User: Which surface of the target, the small subunit of assimilatory nitrite reductase (NAD(P)H) from Pseudomonadota, does this nanobody cover?

Target sequence: MSNLATDYPAETTPAHHEDWLPIGHLDDIPRQGARVVARPEGDDIAIFRTADDALFAIGNRCPHQGGPLDQGLVHGHRVTCPLHGWRIQLEQGEAVAPDQGCVPRFPIRRDDRGNLYVRLTPVDAVKDAPET

Starting nanobody: QVQLQESGGGLVQAGGSLRLSCVASGRGFSSLSMVWFRQAPGKERKFVAAIYRDITGYAESVKGRFTISRDNAKNTVHLQMNSLKPEDTAVYYCHSINFKLNSKYWGKGTQVTVSS

Computed backbone of the complex, before any changes:
């Protein structure tokens, strides 16, 4: 599965800047868990760590009725919203069929020492396909 | 629980400098990510600078003019603001992220006004 958040590819987007917010360390997120980062505007960002150590950063508000995704059940590369059980696929921020809806995705990366960085400006979920 | 207190704001002429401080109460300061945001009148709050351990990050609009630093012995983060411009006028908020505990806190803010 492409688009592992730990290695956000620098080439699939225009040359924008390095407004990387250092937020903490990989060891701070339990596997199959999440941590939350505030944005200056908009919903919080949920940073997920899967059982296989993939990282994903998505908007924390479930597209159905705003359930807090960081409190959801993480299994595989999906999170199940705690309110009504909608499943959100973490790579694309999209509800799993037959449900419809999406949440914004955010660039997330880690360095060689496990420090984590996020950008607070979302990746364009409707324009840029996650790449190869 | 963490409480944050900003200080060092004020009125300054364009081209001048100010140094903001944010003192954090509580334990575990050295493991926090400390962030400055600012909010101009009638505008959304915007990221300015952050520091986690020795790692810093800056908004493009302040890069080269502002420097974030921390003093773990005093539980304090600083924002040195040089070459100030009228567009830097805002309330500056200190923000802490405890990623390990999944908690975050905001200070009450300090006003910076840059006059021409």
């Amino acid at each position: 599965m492409s688009n592992l958040a730990t290695d956000y590819p620098a080439e699939t987007t225009p040359a924008h800047h390095e407004d990387w917010l250092p937020i903490g360390h990989l060891d701070d997120i339990p596997r199959q868990g999440a941590r939350v980062v505030a944005r200056p505007e908009g919903d919080d960002i949920a940073i997920f760590r899967t059982a296989d150590d993939a990282l994903f950063a998505i908007g924390n508000r479930c597209p159905h009725q705003g359930g807090p995704l960081d409190q959801g059940l993480v299994h595989g590369h999906r999170v199940t919203c705690p309110l009504h059980g909608w499943r959100i696929q973490l790579e694309q921020g999209e509800a799993v069929a037959p449900d419809q809806g999406c949440v914004p995705r955010f660039p997330i990366r880690r360095d060689d020492r496990g420090n984590l960085y996020v950008r607070l400006t979302p990746v364009d979920a409707v324009k840029d396909a996650p790449e190869t | 629980q963490v409480q944050l207190q900003e200080s060092g704001g004020g009125l300054v002429q364009a081209g001048g400098s100010l140094r903001l401080s944010c003192v954090a109460s509580g334990r575990g300061f050295s493991s926090l990510s400390m962030v400055w945001f600012r909010q101009a009148p009638g505008k959304e709050r915007k990221f300015v600078a952050a520091i986690y351990r020795d790692i810093t990050g800056y908004a493009e609009s302040v890069k080269g003019r502002f420097t974030i630093s921390r003093d773990n012995a005093k539980n304090t983060v600083h924002l040195q603001m040089n070459s100030l411009k009228p567009e830097d006028t805002a309330v500056y908020y200190c923000h802490s992220i405890n990623f390990k505990l999944n908690s975050k806190y905001w200070g009450k803010g300090t006003q910076v006004t840059v006059s021409s």

Reply: It covers target strands L21 to H25, R35 to V37 and N115 to Y117, along with helical D28 and neighbouring loops. Numbering is sequential along each chain, not an antibody scheme. All structures and binding effects here are computed, not measured.

User: The first step is K100A, in the binder's CDR3. What happens?

Reply: Predicted binding is reduced. Like lysine, alanine touches target D28 and hydrogen-bonds through its backbone to target R35, so the contacts don't explain the drop. Losing a positive charge near D28 may matter. The starting design remains the parent sequence.

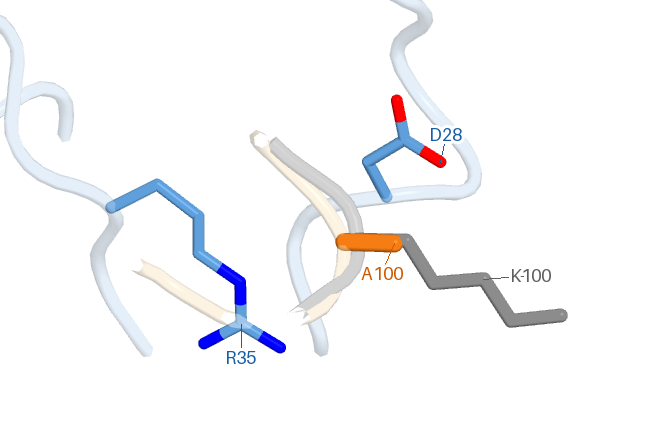
K100A beside target D28 and R35, with the old side chain gray, the new one orange and target residues blue. Throughout, dashed lines are the polar contacts of just the one model drawn; a bond that most other predictions lack is treated as absent in the text.

User: What about I97V, also in CDR3?

Reply: The predicted effect is strongly negative. Isoleucine only grazes target I23 and V37, yet with valine no reliable complex emerges. Such light contact hardly accounts for this, though isoleucine might support the loop's shape. The edit is dropped.

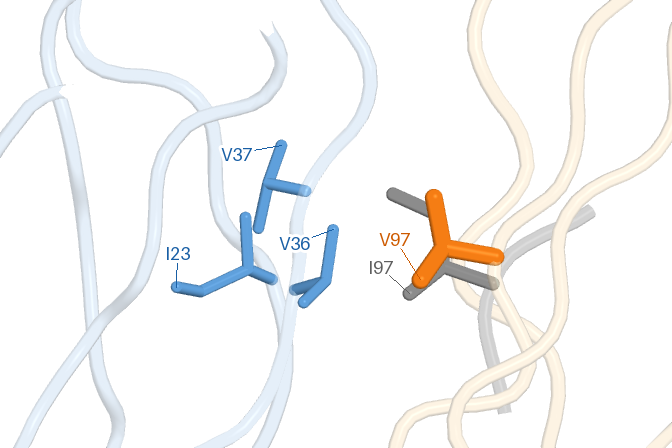
I97V with target I23, V36 and V37.

User: And G57R in CDR2 together with F99H in CDR3?

Reply: The pair is predicted to impair binding severely. Binder G57 lies just against target W20 and P22. Binder F99 nestles among target I23, G24, D28, I29, R35, V37, I47 and L116, a largely hydrophobic pocket. The variant has no dependable pose. Arginine could crowd the first site or polar histidine could suit the second poorly, and neither is kept.

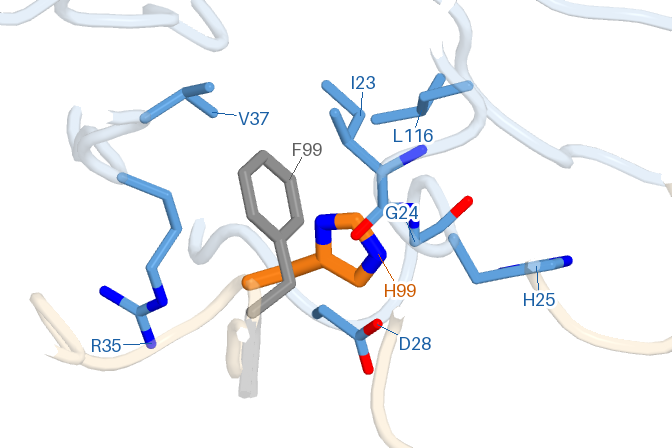
F99H, laid onto the parent's pose, with target I23, G24, D28, R35, V37 and L116.

User: Suppose K100A is combined with another CDR3 edit, K104Q?

Reply: Predicted binding is improved, and both edits enter the parent sequence. A100 retains the lysine's contacts. Binder K104 rests on target A38 and forms a salt bridge with target D44. Glutamine gives up that bridge, but hydrogen-bonds to the backbone of target V36 and A38 and lies against V37 and A38. Since K100A alone is unfavorable, the gain points to K104Q, whose amide probably suits this exposed backbone.

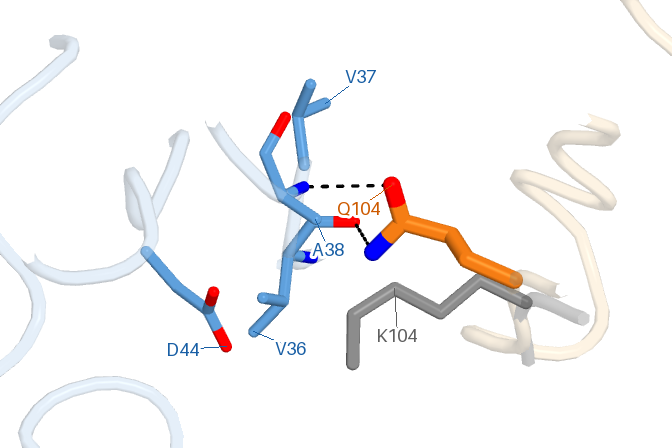
K104Q with target V36, V37, A38 and D44.

User: How does Y52T fare in CDR2?

Reply: It is predicted to impair binding. The tyrosine lies over target P22 and G24, whereas threonine offers a hydrogen bond to the P22 backbone. Binder S33 moves its own bond from that backbone to target I23's, and binder I55 loses touch with P22. The new bond apparently cannot replace the ring's broad coverage, so tyrosine stays.

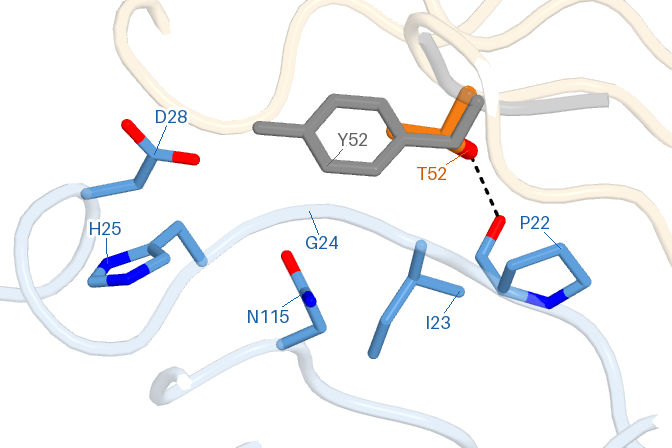
Y52T with target P22, I23, G24, H25, D28 and N115.

User: What comes of I55W in CDR2 plus F99R?

Reply: Predicted binding is greatly reduced. In the parent, binder I55 sits against target P22, N115 and Y117, while F99 fills the pocket. The variant cannot be placed with confidence. Tryptophan adds bulk and arginine brings charge to a greasy site, but this step cannot separate their effects. Both are discarded.

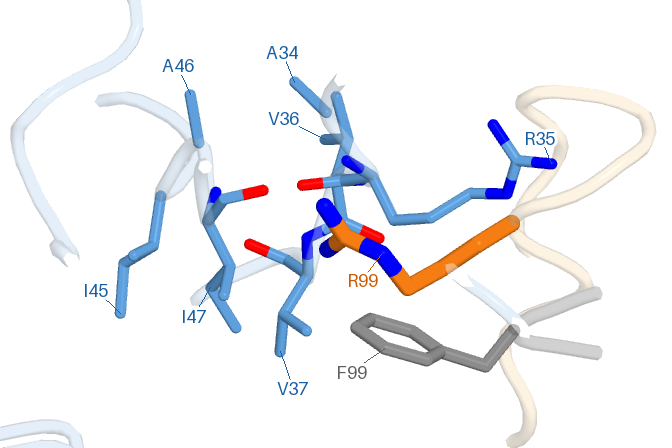
F99R, laid onto the parent's pose, with target R35, V36, V37, I45 and I47.

User: And F99R by itself?

Reply: Here too the predicted effect is strongly negative. No trustworthy pose replaces the phenylalanine's packing, so this edit suffices without I55W. Burying a charge among target I23, I29 and V37 is probably too costly, even with D28 nearby. The parent keeps F99.

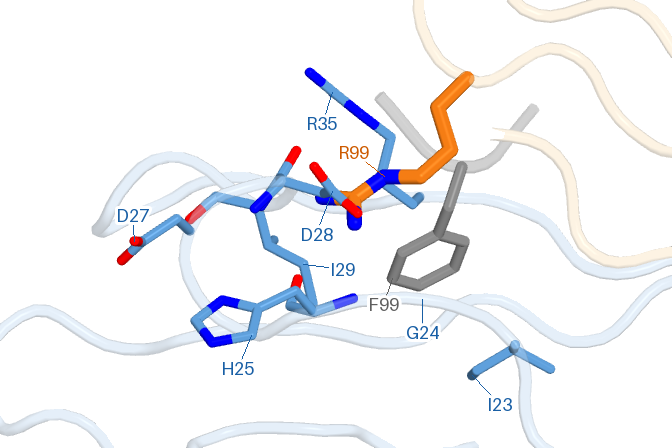
F99R, laid onto the parent's pose, with target I23, G24, D28, I29 and R35.

User: What does I55P do?

Reply: It is predicted to improve binding, and it is carried forward. Proline preserves the contacts with target N115 and Y117 but loses the one with P22. Less contact does not itself explain a gain. A compact residue may fit this edge better, or proline may steady the CDR2 turn.

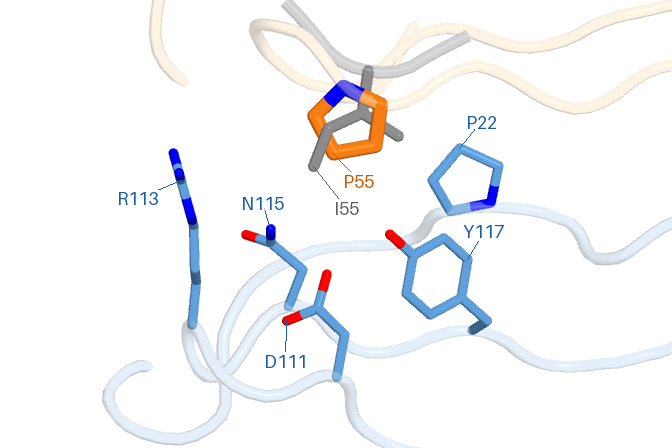
I55P with target P22, R113, N115 and Y117.

User: How about Y52R with G57A, both in CDR2?

Reply: Predicted binding is sharply reduced. Arginine stays against target G24 and gains a salt bridge to target D28, but abandons P22. Alanine brushes target W20 and P22 much as glycine does, though no longer D19. Losing the ring or restricting a flexible glycine could each be responsible. The salt bridge does not rescue the pair, which is set aside.

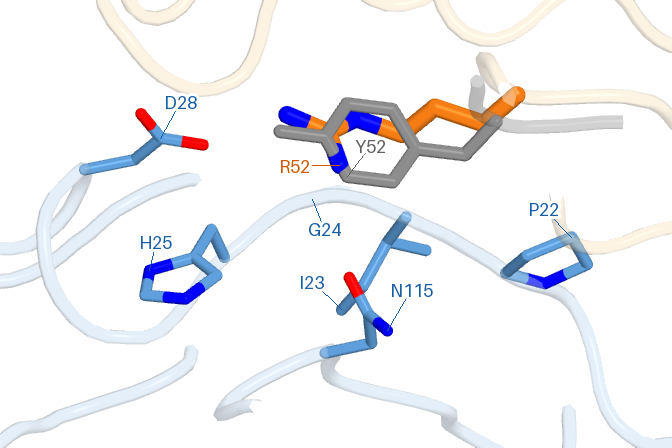
Y52R with target P22, G24, H25, D28 and N115.

User: Now P55A together with F99L?

Reply: The predicted effect is positive, making this the parent sequence. Alanine keeps target Y117 and lets go of N115. Leucine still meets target I23, G24, D28, I29 and R35 and retains the backbone hydrogen bond to R35, but no longer reaches V37, I47 or L116. The thinner contacts don't explain the gain, and neither edit can claim it alone. Leucine does keep the pocket's occupant hydrophobic, and alanine shows that proline is not essential.

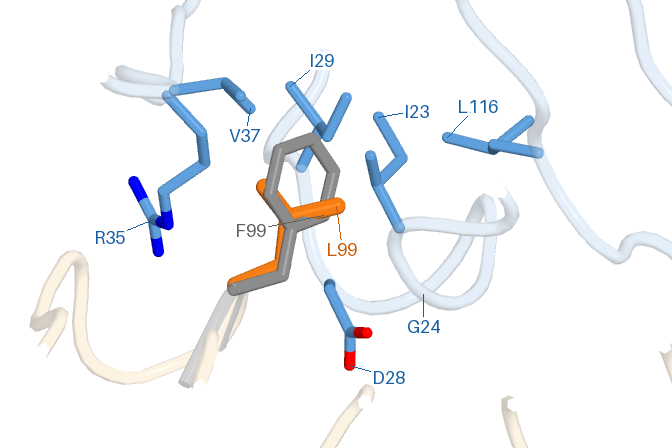
F99L with target I23, G24, D28, I29, R35, V37 and L116.

User: What if that leucine is changed, with L99Q?

Reply: That is predicted to impair binding heavily. Leucine's fit against target I23 and I29 gives way to a complex with no credible pose. Glutamine is similar in size, so its polar amide is the likely problem. Leucine stays.

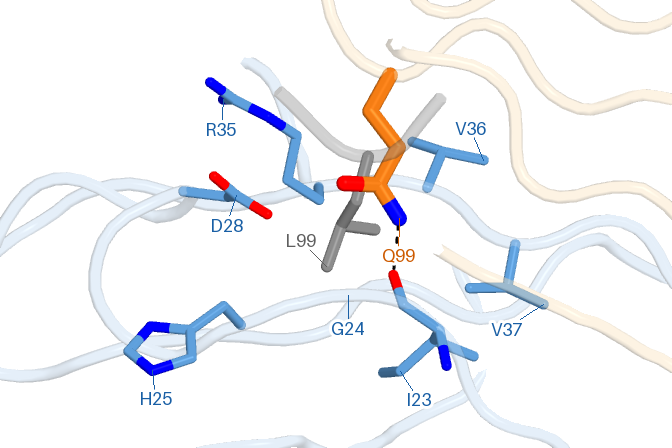
L99Q, laid onto the parent's pose, with target I23, G24, D28, R35 and V37.

User: Back at binder position 97, what is the effect of I97M?

Reply: Predicted binding is reduced. Methionine presses on target I23 and V37, which isoleucine only skims, and binder N102 gains contact with target V36. However, binder Q104 loses its packing on V37, and binder E60 comes close to the like-charged target D19. Those shifts may outweigh the extra packing. With valine also unfavorable, isoleucine's particular shape seems to matter, and it is retained.

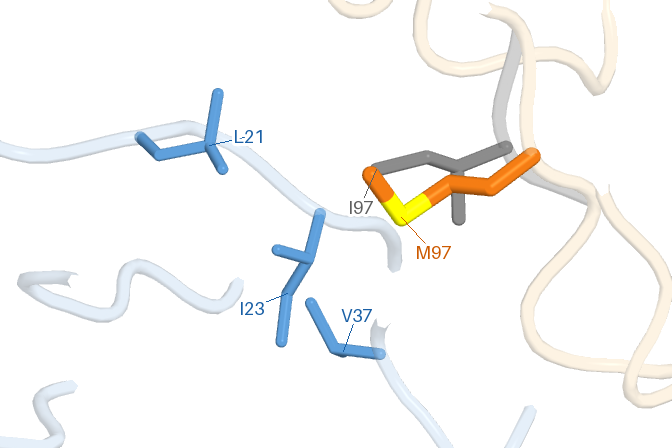
I97M with target L21, I23 and V37.

User: And the CDR2 pair Y52G and A55K?

Reply: The predicted effect is negative, so the parent stands. In this parent, Y52 spans target P22, G24, H25 and N115, while glycine scarcely reaches P22. Lysine touches target Y117 as alanine does, and binder S33 gains a hydrogen bond to the target I23 backbone. The missing ring is a plausible cause, consistent with Y52T, although lysine may contribute.

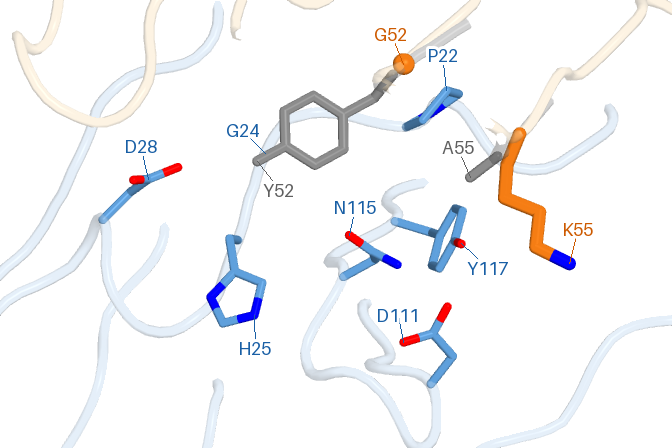
Y52G and A55K with target P22, G24, H25, N115 and Y117.

User: What happens with D54E in CDR2 and L99Y?

Reply: Together they are predicted to impair binding drastically. Binder D54 has only a glancing contact with target R113, whereas L99 occupies the pocket, and the variant yields no convincing pose. Tyrosine's hydroxyl may be unwelcome where phenylalanine fits, but D54E cannot be ruled out. Neither is adopted.

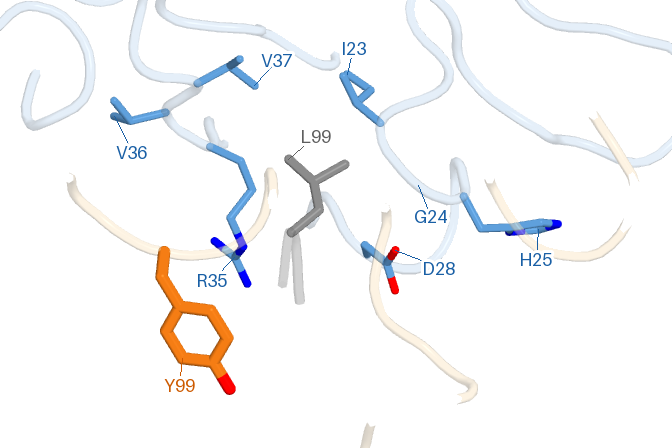
L99Y, laid onto the parent's pose, with target I23, G24, D28, R35 and V37.

User: How about S33T in CDR1 with Y52I?

Reply: Predicted binding is reduced, and the parent is unchanged. Threonine still leans on target I23, but bonds to its backbone instead of P22's. Isoleucine holds target P22 and N115 while losing G24 and H25. A branched side chain may cover this strand less well than a flat ring, though either edit could be at fault.

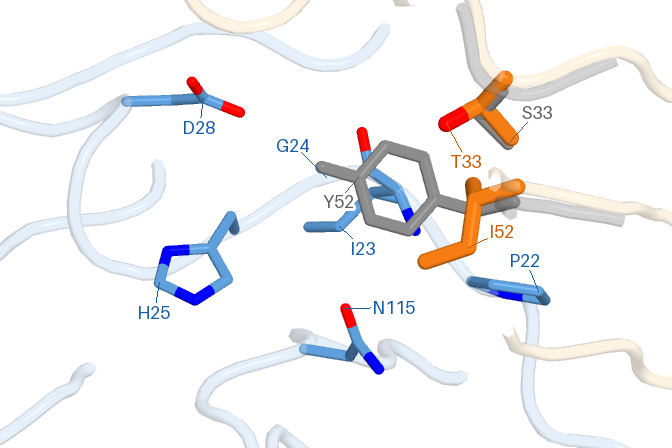
S33T and Y52I with target P22, I23, G24, H25 and N115.

User: Which design is best overall?

Reply: It is the parent sequence carrying I55A, F99L, K100A and K104Q relative to the start. Its predicted binding is greatly improved, and its modelled interface is confident.

Final nanobody: QVQLQESGGGLVQAGGSLRLSCVASGRGFSSLSMVWFRQAPGKERKFVAAIYRDATGYAESVKGRFTISRDNAKNTVHLQMNSLKPEDTAVYYCHSINLALNSQYWGKGTQVTVSS

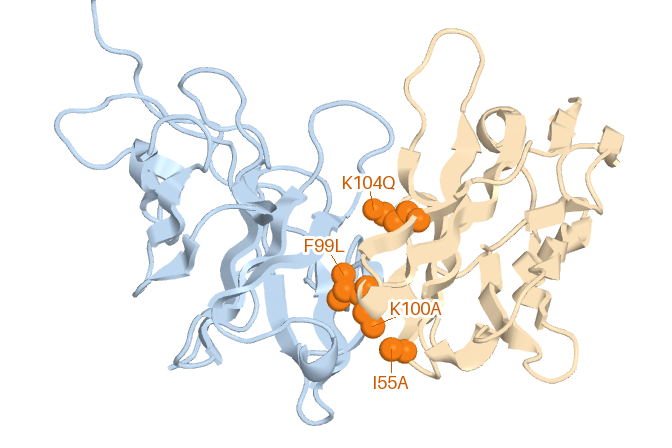
The final complex, with the target pale blue, the binder pale orange and side chains that differ from the start as orange spheres.

User: So what does this target want from a binder?

Reply: The predictions favor a hydrophobic side chain, leucine or phenylalanine, at binder position 99, in the pocket by target I23 and I29. Beside it, CDR3 hydrogen-bonds along target R35 to A38 through binder residues 99, 100, 102 and 104, with glutamine preferred to lysine at 104. They also favor isoleucine at binder 97, tyrosine at 52 over target P22 and G24, and compact alanine or proline at 55 against target Y117. Binder V35, F37, F47 and W106 add hydrophobic contact around target L21 and P40, though no step tests them.

The predictions chiefly disfavor polar or charged side chains at binder 99, along with resizing I97 or removing the Y52 ring. Both variants that replace binder G57 also do poorly in the predictions, but each carries another edit, so that warning is tentative.